Substitutions in a nanobody against adenylyl-sulfate kinase

The starting design is a nanobody that sits against a helix and the neighboring strands of adenylyl-sulfate kinase from the Terrabacteria group.

Target sequence: MKGAPVIHIVGVCGSGKSTLARALIARGYQARQVSQEHSGVPDLWRWKRVPDALIFLDVSGEEARRRYPKLNLTDAYLLEERKRLAHARAHADCYILTDGLTPEEVARKALACLEKLGLKI

Starting nanobody: QVQLVESGGGSVQPGGSLRLSCVVSGYTSSIATTGWFRQVPGKGLEWVSGIFREDGATYYADSVKGRFTISQDNAKNTVYLQMNSLKPEDTAMYYCAAVAADEDGDYRILYWGKGTQVTVSS

Computed backbone of the complex, before any changes:
């Protein structure tokens, strides 16, 4: 196969999308976060490029507020983000709830999922 | 295009050290990360370490943490892997690999070197 697998990462604010993207990029994946949670386009995650896998990162509101207390991540704010994420959630190949996990543990879970999909580098 | 040339492999006794170099040439400004993979004959590739060109952030596989150090000298377009406390299990062909970003910021290209052999045996 030419070229590394294309991985898109979506999730609410505070879920760790950018951190996971960097960990996957360091391993050679074509990984990026997609700002689906801020978009009025239901399926933004596949518009510019259809990924080989879609990873959905989730986090509870309580944990998001603990991680980013200055961002005012109210439950109402996060609910609106989850509405914009509905299409991506329904189509995600990998779902990871990040509560209680270190970035390394999140990356490990993502890599295990990608391996099951046949997308190991 | 980008080309990667590894060097610094060789044979050492257990507990020894080697320093691998990866010289990157061509359109190097597009490189987001450079890293190392290794392969034992008859087994799959194993990721070892990676470094981001822009900010120098480093990443390591659990199997090498504390023993290997990745670094870069961007003026020389060279990435290094300092391998200390080498074990027989580290015996493998070591490949340098790079991921480039396009003008839109998408990471799209994976480049590979031809590899350098590391053998750890008494």
């Amino acid at each position: 196969m030419k070229g590394a697998p294309v991985i898109h990462i979506v999730g609410v604010c505070g879920s760790g999308k950018s951190t996971l993207a960097r960990a996957l990029i360091a391993r050679g994946y074509q990984a990026r976060q997609v700002s689906q949670e801020h978009s009025g386009v239901p399926d933004l995650w596949r518009w510019k490029r259809v990924p080989d896998a879609l990873i959905f990162l989730d986090v509870s509101g309580e944990e998001a507020r603990r991680r980013y207390p200055k961002l005012n991540l109210t439950d109402a704010y996060l609910l609106e983000e989850r509405k914009r994420l509905a299409h991506a959630r329904a189509h995600a190949d990998c779902y990871i709830l990040t509560d209680g996990l270190t970035p390394e543990e999140v990356a490990r879970k993502a890599l295990a999922c990608l391996e099951k999909l046949g997308l190991k580098i | 295009q980008v080309q990667l040339v590894e060097s610094g492999g060789g044979s050492v006794q257990p507990g020894g050290s080697l320093r691998l170099s990866c010289v990157v040439s061509g359109y190097t400004s597009s490189i987001a990360t450079t890293g190392w993979f290794r392969q034992v004959p008859g087994k799959g590739l194993e990721w070892v370490s990676g470094i981001f060109r822009e900010d120098g952030a480093t990443y390591y596989a659990d199997s090498v943490k504390g023993r290997f150090t990745i670094s870069q000298d961007n003026a020389k377009n060279t990435v290094y892997l300092q391998m200390n406390s080498l074990k027989p299990e580290d015996t493998a062909m070591y490949y340098c690999a790079a991921v480039a970003a396009d003008e839109d910021g998408d990471y799209r290209i994976l480049y590979w070197g031809k590899g350098t052999q590391v053998t750890v045996s008494s």

Numbering is sequential along each chain, not by antibody convention. The binder's T33 (CDR1), W47 (framework), F52 and Y59 (CDR2) cover the target helix from R22 to R27, while CDR3 reaches the strand bearing Q30 and R32. Structures and outcomes here all come from computation, and none has been measured. Each candidate is built on and compared with the template, the best design so far.

In silico, D55Y with R108Q should sharply lower affinity for the target. In the template, D55 in CDR2 forms a salt bridge with target R22, and R108 in CDR3 lies against target Q30 and R49, with a backbone hydrogen bond to Q30. Tyrosine cannot keep the salt bridge, but the candidate has no reliable pose, and the two substitutions cannot be judged separately.

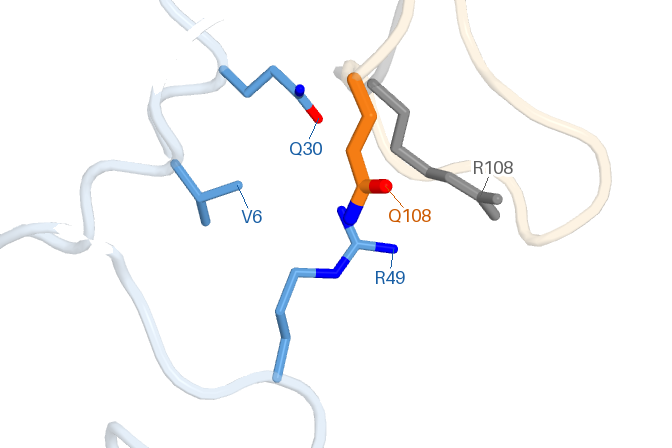
R108Q overlaid on the template's pose near target V6, Q30 and R49, with the old side chain gray, the new one orange and target residues blue. Throughout, dashed lines are the polar contacts of just the one model drawn; the description keeps to bonds found in a majority of the models.

Introducing Y59E into the binder greatly decreases its predicted affinity. The tyrosine rests on A23 and A26 of the target helix, and without it no dependable pose emerges. A charged carboxylate is probably a poor cover for two alanine methyl groups.

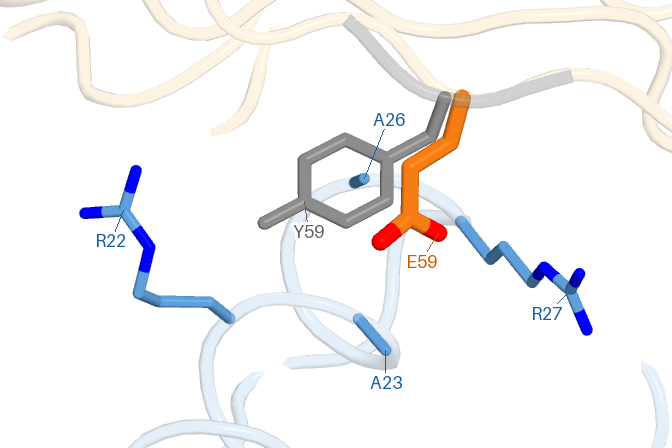
Y59E beside target R22, A23, A26 and R27.

For L110K, in CDR3, the computed call is that binding is essentially flat. Leucine touches target A4, whereas lysine finds no lasting partner. Binder I109 gains contact with target G28, and T33 loses its hold on the helix. The A4 contact appears dispensable, and the template stays.

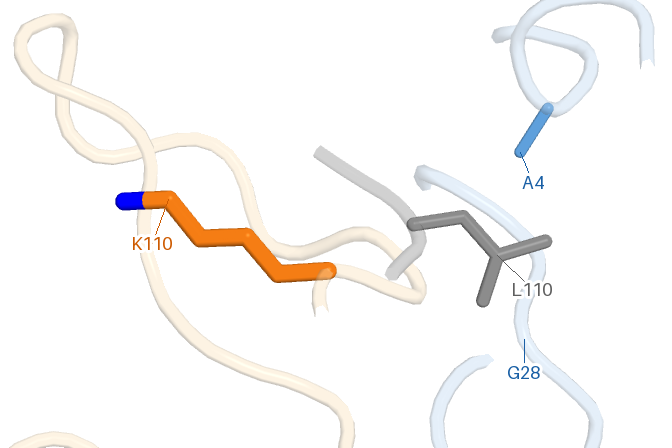
L110K with target A4 and G28.

Should Y59L be made, recognition of the target is expected to deteriorate severely. Leucine keeps the position nonpolar, yet the binder cannot be placed with confidence. Taken with Y59E, this suggests that target A23 and A26 need the reach and broad face of the ring.

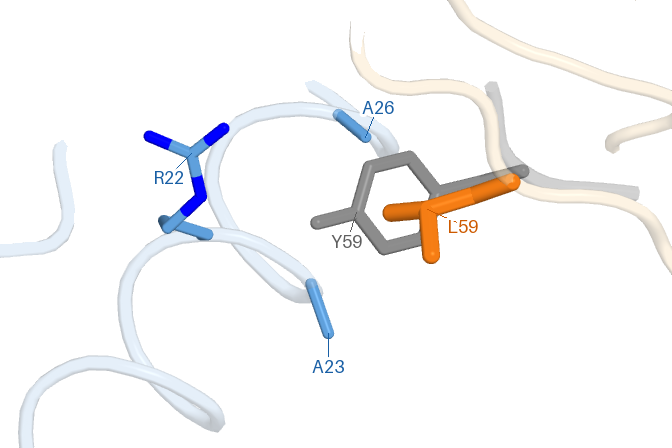
Y59L beside target R22, A23 and A26.

With T33K introduced, modelled affinity falls steeply. Threonine nestles against target I25 and A26 and hydrogen bonds to the I25 backbone. The lysine candidate has no trustworthy pose, perhaps because a long, charged side chain is hard to bury there.

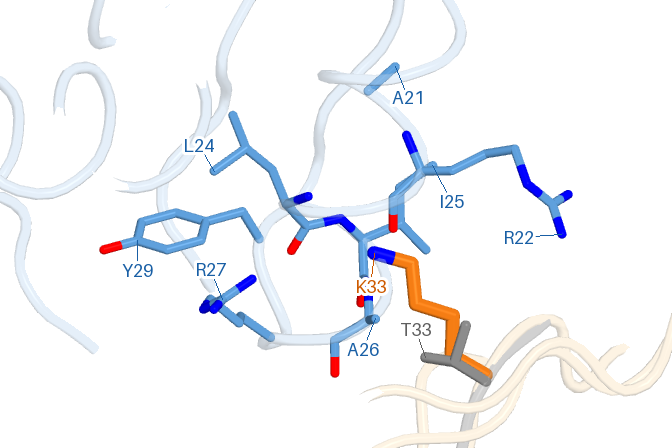
T33K overlaid on the template's pose, with target I25, A26 and their neighbors.

In silico, F52I should weaken binding greatly. The phenylalanine spans target R22, I25 and A26, and the model finds no firm placement once it is gone. A smaller, branched isoleucine probably cannot cover the same stretch of helix.

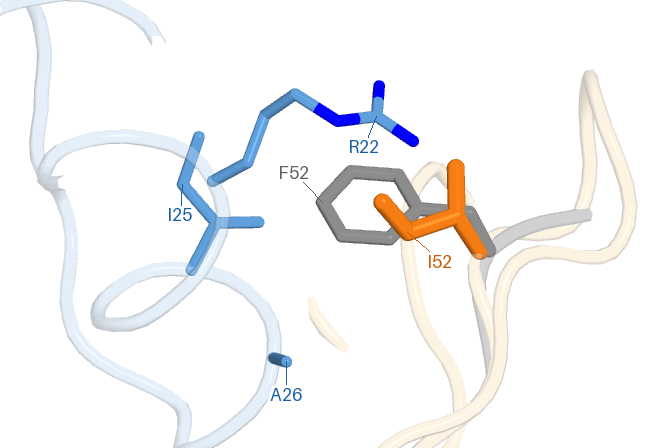
F52I overlaid on the template's pose at target R22, I25 and A26.

Introducing T33K and R108G together causes a large drop in predicted affinity, again with no reliable pose. Threonine's contacts with the helix are at stake, as are arginine's with target Q30 and R49. Since T33K alone is so damaging, this says little about the glycine.

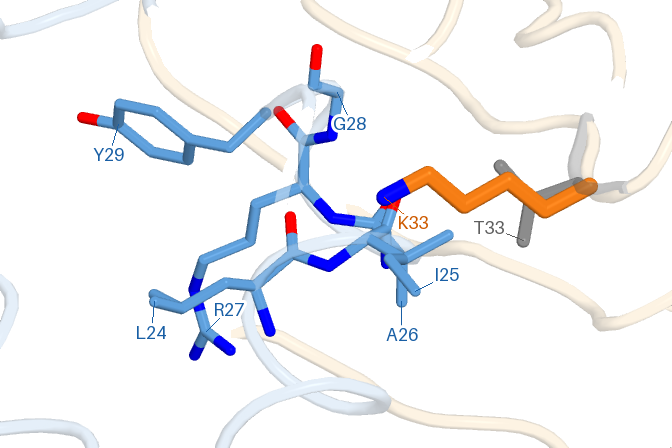
T33K overlaid on the template's pose along target L24 to Y29.

The computed call for R108H is that binding is up. Histidine keeps the backbone hydrogen bond to target Q30, gives up arginine's packing, and no longer sets a positive charge beside target R49. Relief of that repulsion may explain the gain, which comes even though binder D106 loses its salt bridge to target R32 and Y107 leaves target I25. This candidate becomes the template.

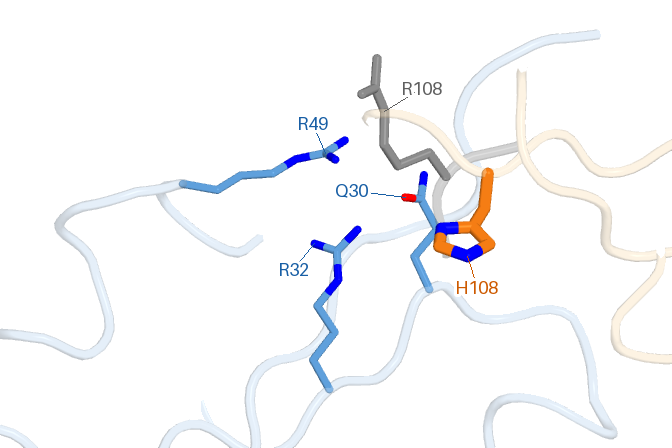
R108H near target Q30, R32 and R49.

Should D106Y be made in CDR3, predicted recognition improves. The aspartate by now only grazes target R32, whereas tyrosine lies against target V6, R32 and R49 and hydrogen bonds to H8. An aromatic ring suits valine and the flanks of arginines, and its hydroxyl adds a polar anchor.

The pose also shifts. Binder K65 pairs with target E104, Y107 returns to I25, and I109 meets G28, while the binder's T33 hydrogen bond and its V99 and W112 contacts are lost. The tyrosine is carried forward.

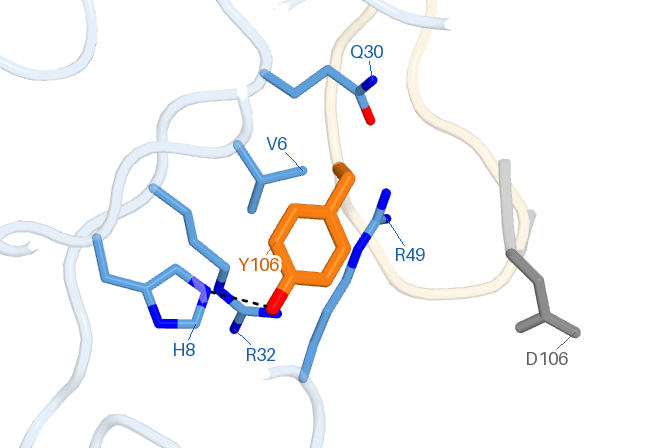
D106Y among target V6, H8, Q30, R32 and R49, with the old binder overlaid on the new pose.

With T33L and H108R introduced, modelled affinity rises. Threonine only brushes the helix in the shifted pose, and leucine now makes nonpolar contact with target A26. The restored arginine rests on target Q30, as histidine did, apparently without its earlier closeness to R49. Binder G105 also gains a backbone hydrogen bond to target R32. Neither substitution can be credited alone, and both enter the template.

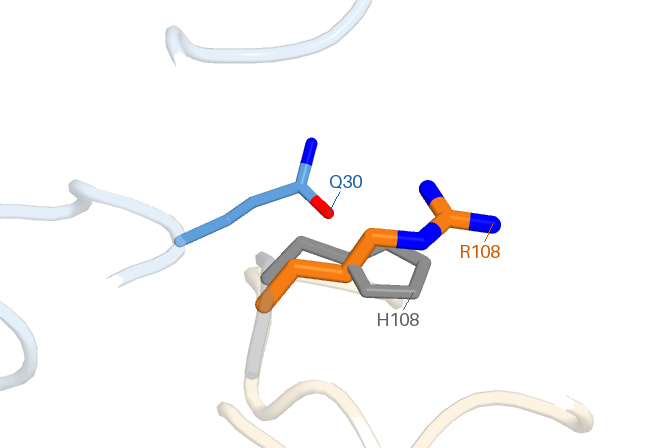
H108R against target Q30.

In silico, D104E with R108G, both in CDR3, should lower affinity. Aspartate scarcely reaches target R32 and R49, and the longer glutamate forms a salt bridge with R49. Glycine, however, gives up most of the contact with target Q30, and the G105 hydrogen bond disappears. These losses may outweigh the new ion pair.

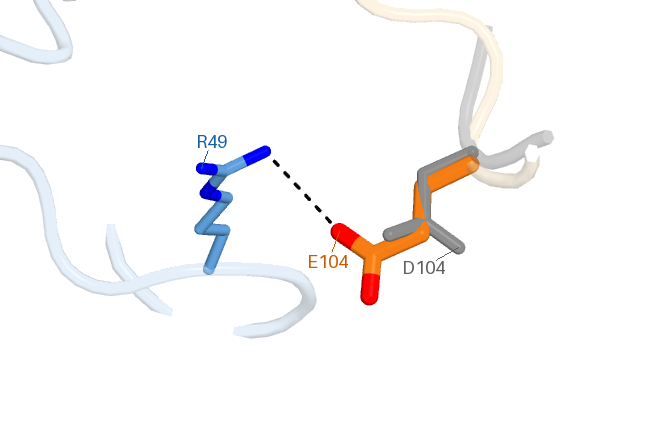
D104E beside target R49.

Introducing Y106A greatly decreases predicted affinity. Alanine retains none of the ring's contacts with target V6, H8, R32 and R49. Binder G105 also loses its hydrogen bond, and F52 slips off target I25. The tyrosine thus appears to steady the interface beyond its own site.

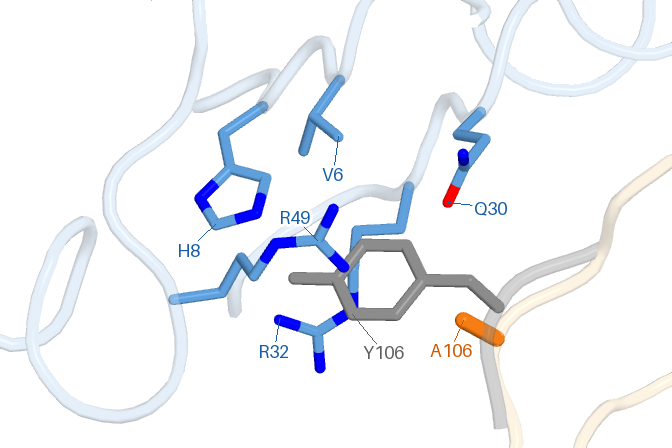
Y106A among target V6, H8, Q30, R32 and R49.

For A100L, in CDR3, the computed call is that binding is about flat. Neither side chain makes lasting contact with the target. Binder R108 gains a hydrogen bond to target Q30 but comes close to the like-charged R49, effects that may cancel. The template is kept.

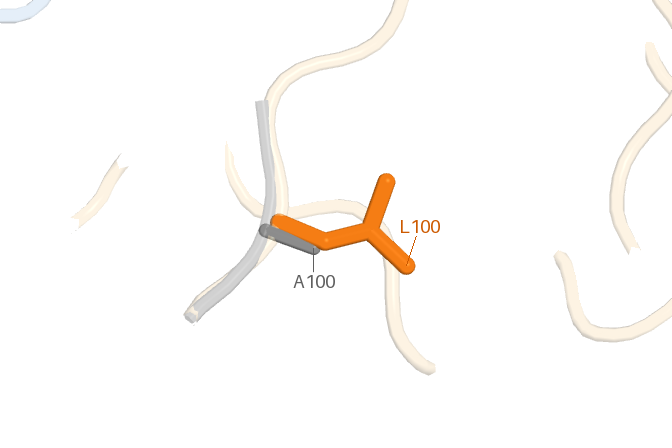
A100L, with no target residue close enough to draw.

Should D102R and Y106L be made, recognition is expected to deteriorate. In CDR3, D102 only skims target Q30, and arginine finds no steady partner. Leucine packs against target V6, Q30 and R32 but lacks tyrosine's contacts with H8 and R49. Binder R108 gains a hydrogen bond to Q30, while G105 loses its bond to R32. The decline is milder than with Y106A, suggesting that nonpolar bulk partly replaces the ring, though D102R clouds the comparison.

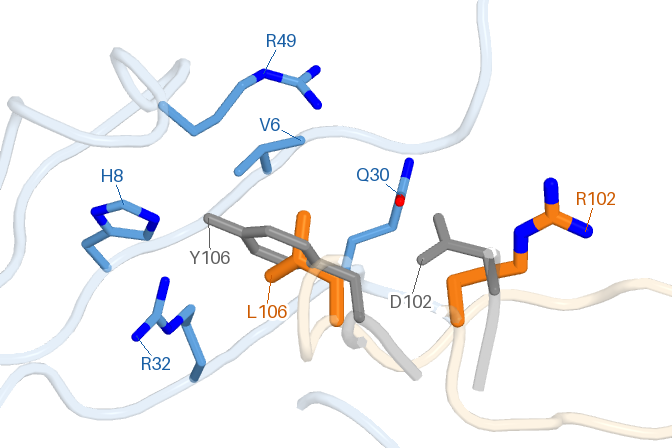
Y106L and D102R, with target V6, H8, Q30, R32 and R49.

With Y106D introduced, modelled affinity falls sharply. Aspartate forms a salt bridge with target R49, but the ring's packing and both the Y106 and G105 hydrogen bonds are gone. Despite its arginines, this patch seems to reward coverage more than opposite charge.

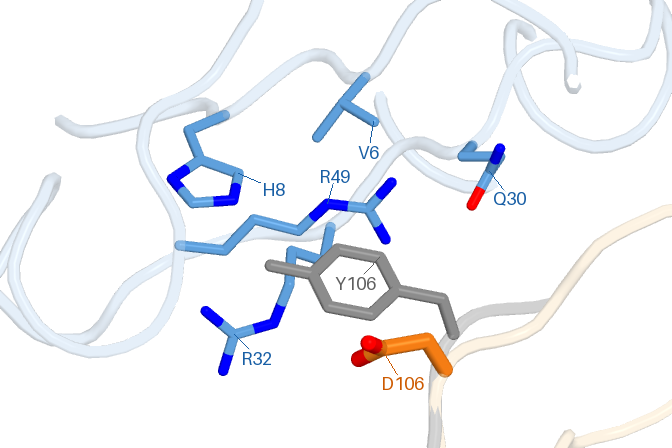
Y106D among target V6, H8, Q30, R32 and R49.

In silico, F52E with G105D should greatly lower affinity. The pair removes the ring lying on target R22 and I25 and adds a side chain where the binder's backbone bonds to target R32. No credible pose results, so the cause is uncertain, although F52I shows that replacing the ring can be costly by itself.

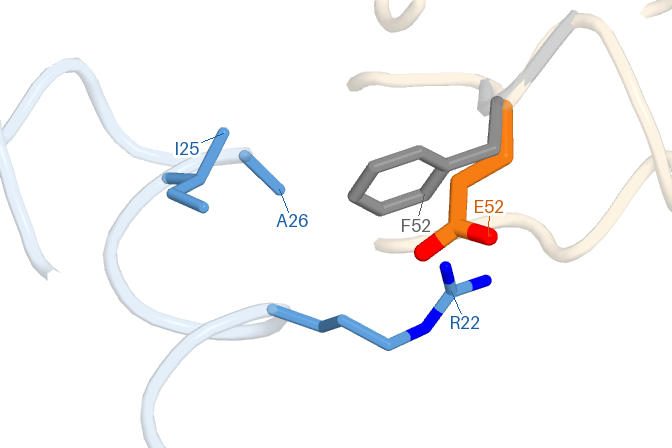
F52E overlaid on the template's pose at target R22, I25 and A26.

The best design overall carries T33L and D106Y, with arginine back at position 108. It is predicted to bind far better than the start, with moderate confidence in the modelled interface.

Final nanobody: QVQLVESGGGSVQPGGSLRLSCVVSGYTSSIALTGWFRQVPGKGLEWVSGIFREDGATYYADSVKGRFTISQDNAKNTVYLQMNSLKPEDTAMYYCAAVAADEDGYYRILYWGKGTQVTVSS

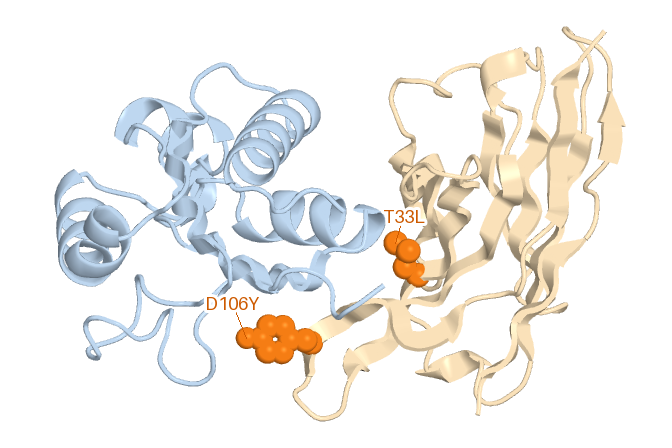
The whole final complex, with the target pale blue, the binder pale orange and side chains that differ from the start as orange spheres.

For this target, the predictions favor aromatic side chains on two patches. Binder F52 and Y59 cover the helix at R22, A23, I25 and A26, while Y106 covers V6, R32 and R49 and hydrogen bonds to H8. Around them, the favored design has an uncharged residue at position 33 and arginine at 108 against target Q30, although histidine does better there in the starting pose. It also retains the hydrogen bond from W47 to the target's A26 backbone, the one from the G105 backbone to target R32, and salt bridges from D55 to target R22 and from D62 to the target's own R108, none of them tested alone.

Binder positions 100 and 110 tolerate the substitutions tried, without gain. The predictions argue against lysine at 33, against smaller or acidic replacements for the three rings, and against trading broad packing for a single salt bridge.